# Reading side-chain swaps in a minibinder

The target is a bacterial DUF6795 domain-containing protein.

Target sequence: MARTLTLFSEVEGVILQGGKPIPGVEVERRYVWHWKDQKGEDRAITGQDGRFRFPAITGSSFLGSLIPHEPVVQQSITLRHGGGELLLWKFTKHNYDATGEIPGRPLRMRCDVGDKPAYHLVDEKLKLGYSGICTLE

Starting binder sequence: DFFERFERQKFRNFNQYLYFLRQFLARNIDDSELAERIFLDIRDLKDRGEDFSYRRALRRYYERYLRGR

Predicted complex (target, then binder):
Amino acid sequence: MARTLTLFSEVEGVILQGGKPIPGVEVERRYVWHWKDQKGEDRAITGQDGRFRFPAITGSSFLGSLIPHEPVVQQSITLRHGGGELLLWKFTKHNYDATGEIPGRPLRMRCDVGDKPAYHLVDEKLKLGYSGICTLE
Amino acid sequence: DFFERFERQKFRNFNQYLYFLRQFLARNIDDSELAERIFLDIRDLKDRGEDFSYRRALRRYYERYLRGR
């Protein structure tokens, strides 16, 4: 029996420029699952309302994986804009839980291309934070 | 010196490195809360930057908390 492991939780977001939605832009999501040496990517295009969505990315493991290891899934989301790539989200997930990137908070991102990428500290005790231009709603 | 033995180990991937680092710190720092905080600090440094020397940071923690104790 295989167990379902969440490698990258579902993402919903909006791409803005100066507060105005940008339709028709390409958003690229990538992950690296270190335990299985597995990589993946998918893409989304914003609608007329500037919104994009990515489904959860899952992996499987028979018998829940009996070999102890520290979970590591490197995650990124980028946007092509102005002739270059803009970082929306960069995070390293250290668990396989659904919505486990920021516990208690689904990944709903507000991303204005006019903002500068920054490190967003969420929990000092857990050293939990992410990088990019997006904020979580 | 045991720190040097830890650094000489070759780890196949980031998962393995972090797993053994956590055990190494837990074994060599009596204060479990401090050991976990140091682990999280090192993990965070490695997660955030390829240009930051996590080995220099770990050695600094070793000198502060392991050698002088």
């Amino acid at each position: 029996m295989a167990r379902t492991l969440t490698l990258f939780s579902e993402v919903e977001g909006v791409i803005l420029q100066g507060g105005k939605p940008i339709p028709g832009v390409e958003v690229e999501r990538r992950y690296v699952w270190h335990w299985k040496d597995q990589k993946g990517e998918d893409r989304a295009i914003t609608g007329q309302d500037g919104r994009f969505r990515f489904p959860a990315i899952t992996g499987s493991s028979f018998l829940g994986s009996l070999i102890p290891h520290e979970p590591v899934v490197q995650q990124s989301i980028t946007l092509r804009h102005g002739g270059g790539e803009l970082l929306l989200w960069k995070f390293t997930k250290h668990n396989y839980d659904a919505t486990g990137e920021i516990p208690g908070r689904p990944l709903r991102m507000r991303c204005d291309v006019g903002d500068k990428p920054a490190y967003h500290l969420v929990d000092e005790k857990l050293k939990l934070g992410y990088s990019g231009i997006c904020t979580l709603e | 010196d045991f720190f040097e033995r830890f650094e000489r180990q070759k780890f196949r991937n980031f998962n393995q490195y972090l797993y053994f680092l956590r055990q190494f710190l837990a074994r060599n720092i009596d204060d479990s809360e401090l050991a976990e905080r140091i682990f999280l600090d090192i993990r965070d440094l490695k997660d955030r930057g390829e240009d930051f020397s996590y080995r220099r940071a770990l050695r600094r923690y070793y000198e502060r908390y392991l050698r002088g104790r």

Every structure and outcome here is a computed prediction, not a laboratory measurement.

## Candidate 1: N15S

Problem: What does shortening Asn15, in the binder's helix 2, to serine do?

Solution: N15S is predicted to bind far more tightly and becomes the parent sequence. Asn15 touches the target's His34, Trp35, His69 and Val72 and hydrogen-bonds to its backbone at Trp35 and Glu70. Serine keeps just the Glu70 bond and Val72 contact, suggesting that a small polar residue fits these loops more comfortably.

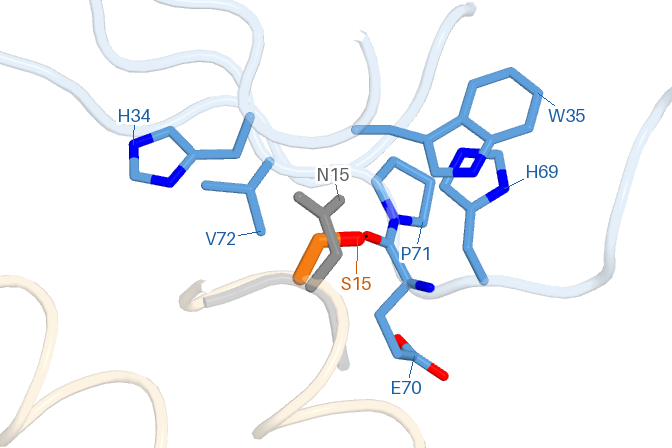
N15S (old side chain gray, new orange) among target His34, Trp35, His69, Glu70 and Val72 (blue). Only one of the repeated predictions is pictured each time, with dashes for its possible hydrogen bonds; the text goes by what most predictions agree on, which may be fewer bonds.

## Candidate 2: Y19K and D41E

Problem: What if helix 2 trades tyrosine for lysine while a helix 3 acid lengthens?

Solution: Predicted binding is far weaker with Y19K and D41E. In the parent, Tyr19 rests against target Pro68 and His69, and Asp41 forms a salt bridge with target Lys127. The candidate cannot be placed reliably, so either swap could be responsible.

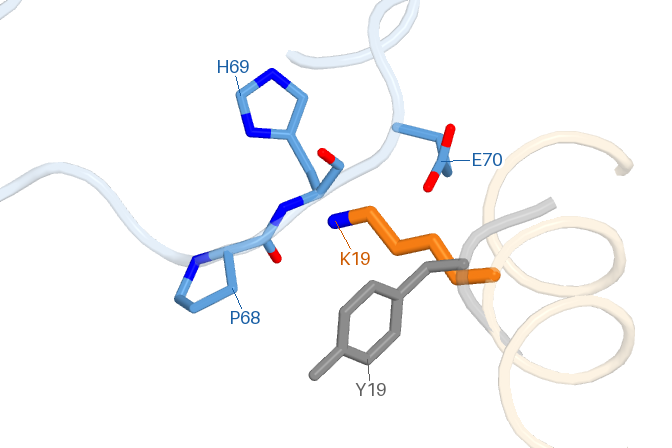
Y19K, overlaid on the parent's pose, near target Pro68, His69 and Glu70.

## Candidate 3: D41Q and D47E

Problem: How does helix 3 respond when one aspartate turns neutral and another lengthens?

Solution: D41Q with D47E is predicted to bind much more weakly, with no dependable placement. Glutamine lacks the charge that pairs with target Lys127, while glutamate may disturb Asp47's fit against target Thr92 and its hydrogen bond to target His94.

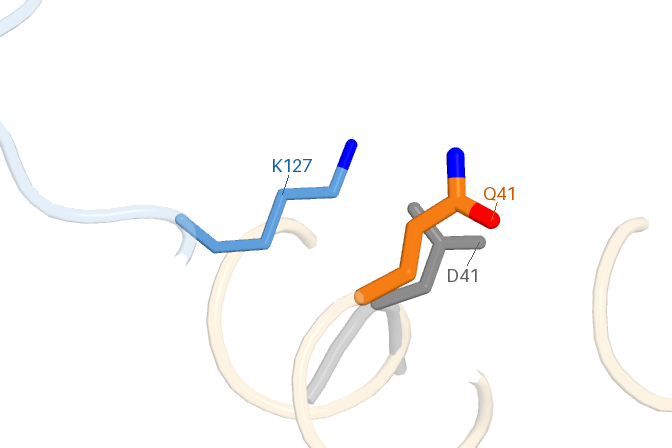
D41Q, overlaid on the parent's pose, beside target Lys127.

## Candidate 4: F14P and F52E

Problem: What follows when phenylalanines in helices 2 and 4 become proline and glutamate?

Solution: Together, F14P and F52E are predicted to bind more tightly, and both join the parent sequence. Pro14 keeps Phe14's contact with target Val72 and adds target His34, while neither residue at 52 makes lasting contact. Binder Leu40 gains target Leu126, and binder Asp47 loses its packing against target His94. Proline may suit the helix's start, but neither swap can be credited alone.

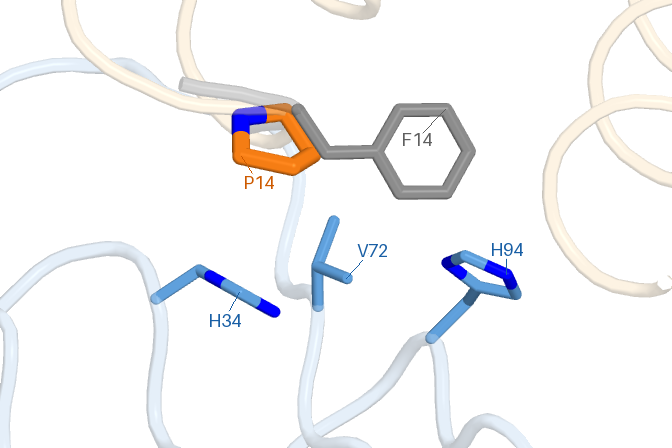
F14P with target His34, Val72 and His94.

## Candidate 5: R12Y and F39D

Problem: What about tyrosine in a binder loop and aspartate in helix 3?

Solution: R12Y with F39D is predicted to bind far more weakly, and its position is uncertain. Arg12 only grazes target Trp35, whereas Phe39 lies against target Glu70, which an aspartate could repel.

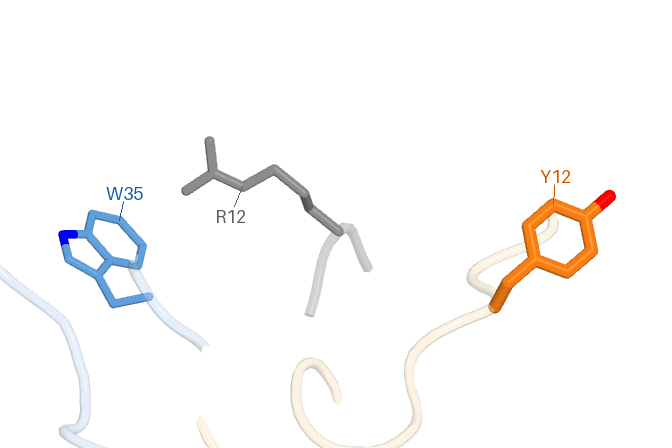
R12Y, overlaid on the parent's pose, near target Trp35.

## Candidate 6: A26R

Problem: Does replacing a helix 2 alanine with arginine matter?

Solution: A26R leaves predicted binding about the same and is not kept. Binder Asp47 regains packing against target His94, but neither residue at 26 steadily touches the target, which probably explains the tolerance.

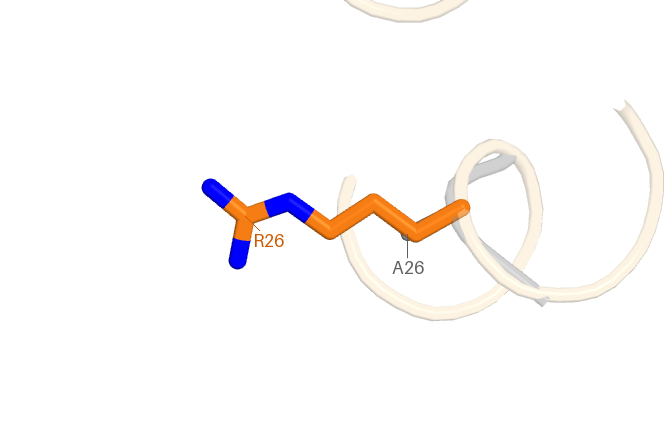
A26R, with no target residue near enough to draw.

## Candidate 7: F39K

Problem: How does lysine compare with phenylalanine at position 39 in helix 3?

Solution: F39K is predicted to bind much more weakly, and no reliable complex emerges. Lysine might seem a natural partner for target Glu70, yet both charges have now fared poorly here, suggesting that the ring's packing is what counts.

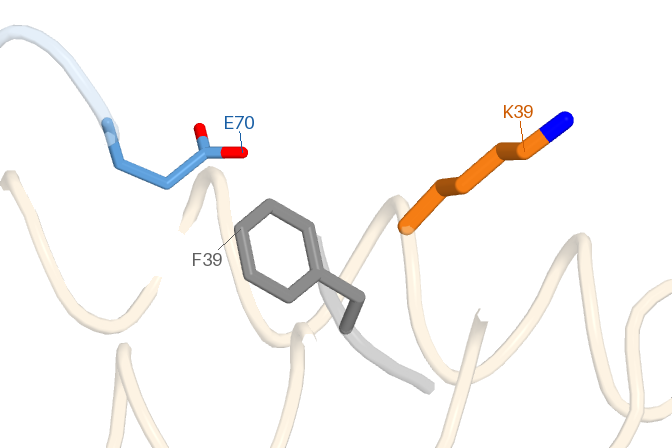
F39K, overlaid on the parent's pose, beside target Glu70.

## Candidate 8: S15Y and L18I

Problem: What happens when helix 2 takes tyrosine and isoleucine?

Solution: Predicted binding weakens sharply with S15Y and L18I. Tyr15 touches target His34 and Val72 but loses serine's contact with target Trp35 and bond to the Glu70 backbone, a plausible cost. Ile18, like leucine, meets target Glu70, which gains a salt bridge to binder Arg43 but loses packing from binder Arg22 and Phe39.

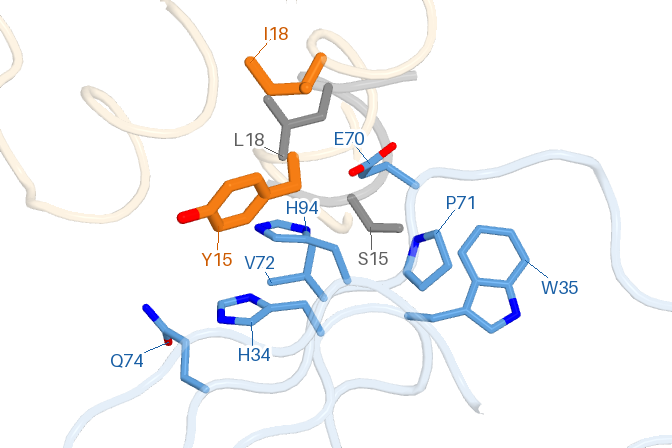
S15Y and L18I with target His34, Trp35, Glu70 and Val72.

## Candidate 9: L40F and R48Q

Problem: What if helix 3 gains a ring and gives up a positive charge?

Solution: L40F with R48Q is predicted to bind more weakly. Leu40 and Arg48 touch the target's Leu126 and Tyr119 respectively, while neither replacement finds a steady partner. Binder Asp44 also leaves target Lys127, so this whole patch appears to loosen.

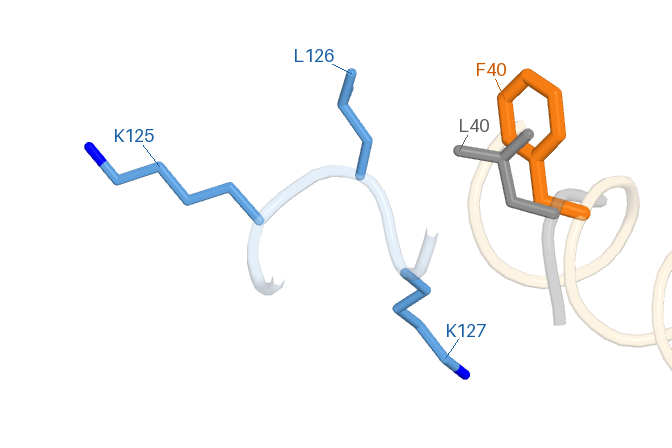
L40F beside target Lys125, Leu126 and Lys127.

## Candidate 10: R43A

Problem: What does trimming Arg43 in helix 3 to alanine do?

Solution: R43A is predicted to bind far more weakly, without a trustworthy placement. Arginine lies against target His94, and a methyl group is probably too short to substitute.

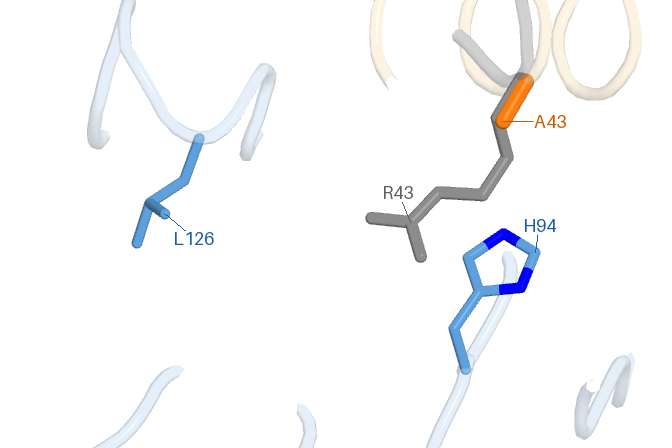
R43A, overlaid on the parent's pose, near target His94 and Leu126.

## Candidate 11: L18A and D44M

Problem: How do alanine in helix 2 and methionine in helix 3 fare together?

Solution: Much weaker binding is predicted for L18A with D44M. The positions still touch target Glu70 and Lys127 respectively, and binder Leu40 also reaches that lysine, so the contacts do not explain the drop.

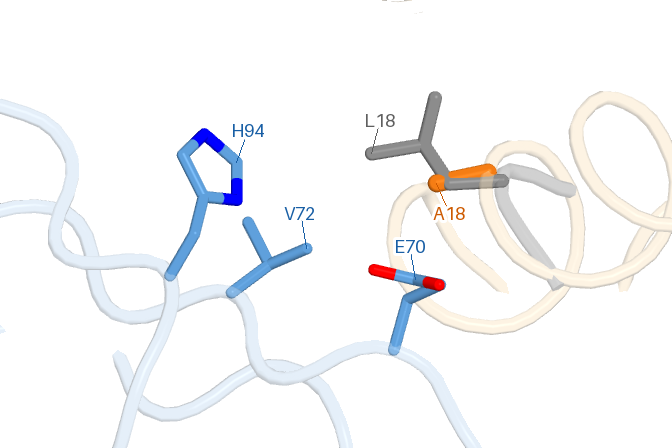
L18A with target Glu70, Val72 and His94.

## Candidate 12: R43V

Problem: How does branched, nonpolar valine compare with the binder's Arg43?

Solution: R43V is predicted to bind much more weakly. Valine still touches target His94, but the binder shifts, perhaps because a short side chain cannot make that contact from the original position.

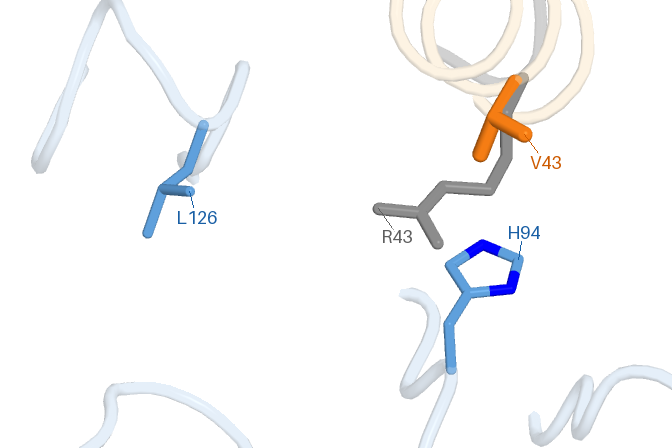
R43V near target His94 and Leu126.

## Candidate 13: S15I and R37N

Problem: What comes of isoleucine in helix 2 with asparagine in helix 3?

Solution: S15I with R37N is predicted to bind far more weakly. Ile15 touches target His34, Trp35, His69 and Val72, but its side chain cannot make serine's backbone hydrogen bond. Binder position 37 has no steady partner before or after, making Ile15 the likelier cause.

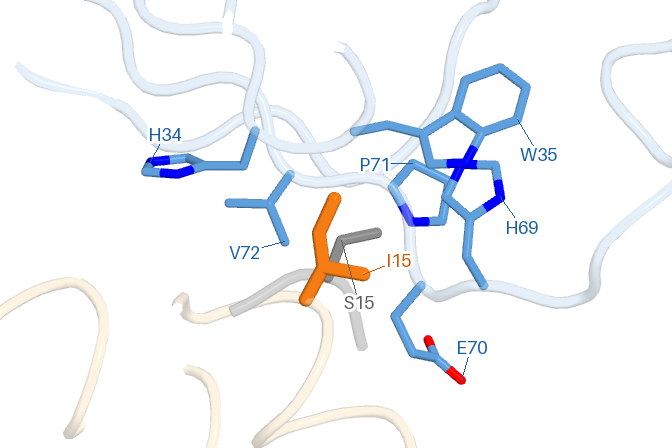
S15I among target His34, Trp35, His69, Glu70 and Val72.

## Candidate 14: R43S

Problem: What does small, polar serine do at binder position 43?

Solution: Predicted binding falls steeply with R43S. Serine only brushes target His94, and binder Arg22 loses its packing against target Glu70. Polarity apparently cannot replace arginine's reach.

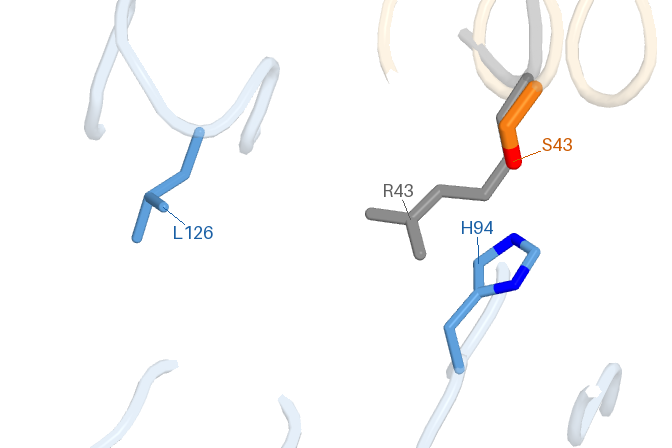
R43S near target His94 and Leu126.

## Candidate 15: N13D

Problem: Does turning the binder's loop residue Asn13 into an acid matter?

Solution: N13D is predicted to bind about as tightly, and the parent stays. Aspartate still touches target His34 but cannot donate asparagine's hydrogen bond to its backbone, and binder Ser15 loses target Trp35. Both lost interactions seem dispensable.

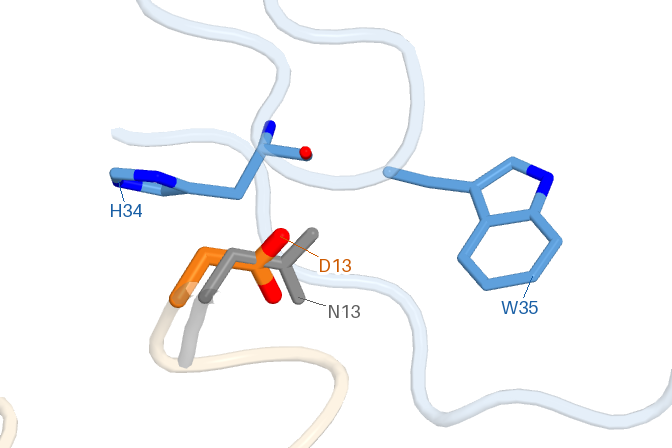
N13D beside target His34 and Trp35.

## Candidate 16: R22K and L40V

Problem: What do conservative swaps in helices 2 and 3 change?

Solution: R22K with L40V leaves predicted binding essentially level and is not carried forward. Lysine preserves the salt bridge to target Glu70, suggesting that either positive residue serves. Val40 touches target Lys127 instead of Leu126, while binder Ser15 and Asp47 add packing against target His34 and His94 respectively.

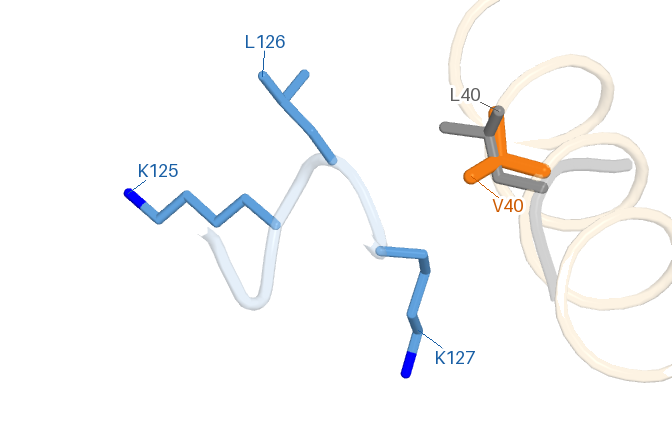
L40V beside target Lys125, Leu126 and Lys127.

## Candidate 17: F39K and R43Y

Problem: What if a ring and a positive charge trade places in helix 3?

Solution: F39K with R43Y is predicted to bind far more weakly, with no convincing arrangement to replace the parent's packing against target Glu70 and His94. F39K alone already carries a large cost, so tyrosine's own effect is unclear.

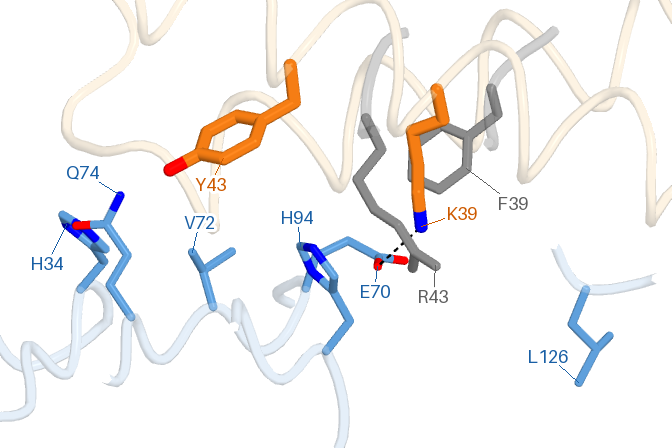
R43Y and F39K with target Glu70, Val72, His94 and Leu126.

## Candidate 18: D44W and R48Y

Problem: How does helix 3 fare with two charged residues made aromatic?

Solution: Predicted binding holds about steady with D44W and R48Y, and the parent is retained. Trp44 keeps aspartate's contact with target Lys127 and adds packing and a hydrogen bond to target Tyr119. Tyr48 gives up arginine's contact with that tyrosine and hydrogen-bonds to the target's Thr92 backbone.

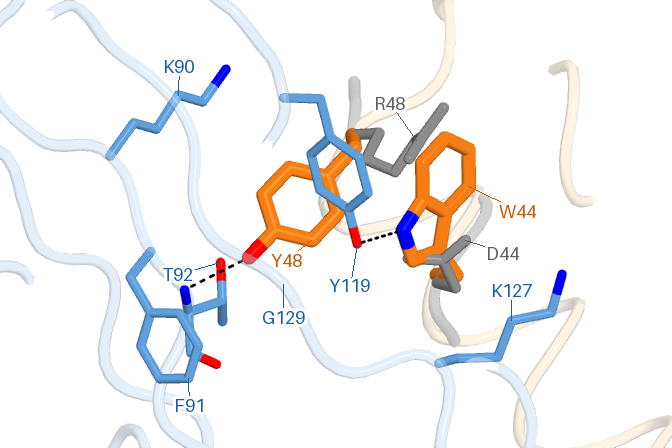
D44W and R48Y with target Thr92, Tyr119 and Lys127.

## Candidate 19: R48Y

Problem: What does the same tyrosine do alone?

Solution: R48Y is predicted to bind much more weakly. The binder shifts, and position 48 leaves target Tyr119 for Val72 and Thr92. Binder Arg22, Leu40 and Asp44 lose packing against target Glu70, Leu126 and Lys127 respectively. D44W therefore compensates in the previous candidate, possibly by holding on to target Tyr119.

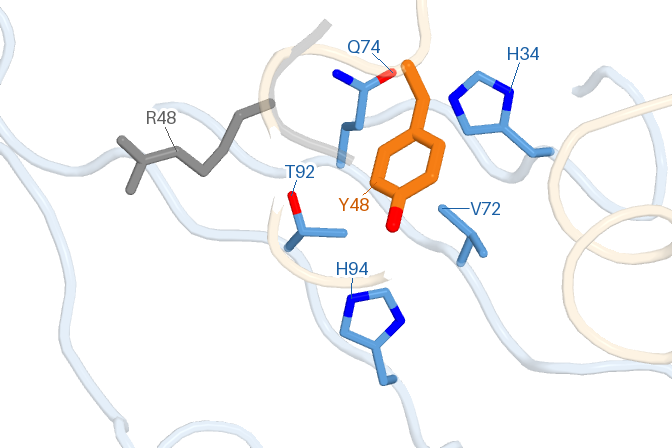
R48Y, with the parent overlaid on the new pose, near target Val72, Thr92 and His94.

## What this target wants from a binder

Candidate 4, carrying N15S, F14P and F52E, ranks best and is predicted to bind far more tightly than the start, with a confidently modelled interface.

Final binder sequence: DFFERFERQKFRNPSQYLYFLRQFLARNIDDSELAERIFLDIRDLKDRGEDESYRRALRRYYERYLRGR

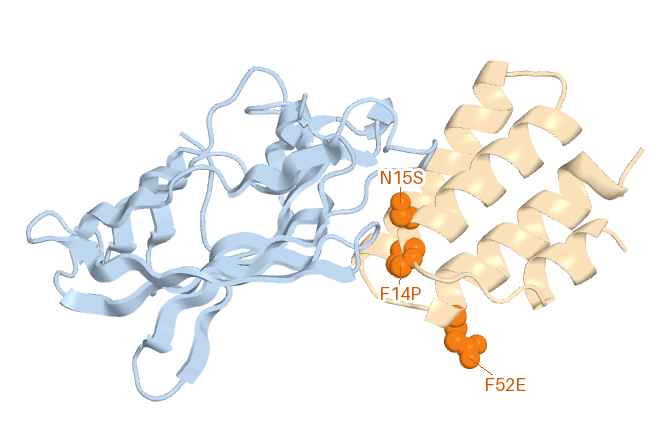
The final complex, with the target pale blue, the binder pale orange and the changed side chains as orange spheres.

Against the target's loops, the predictions favor a small hydrogen-bond donor at binder position 15, serine, aimed at the target's Glu70 backbone. They also favor surrounding that glutamate with the binder's Phe39, Leu18 and a positive residue at 22, with Tyr19 nearby, although Leu18 and Tyr19 change only in paired swaps. Pro14 and Glu52 are supported as a pair.

Along helix 3, the predictions favor Arg43 against target His94, aspartates at 41 and 47 for target Lys127 and His94, and an aliphatic residue at 40. Target Tyr119 appears to need a partner, either Arg48 or Trp44.

The binder changes they disfavor are bulk at 15, charge at 39, short side chains at 43 and tyrosine at 48 without Trp44.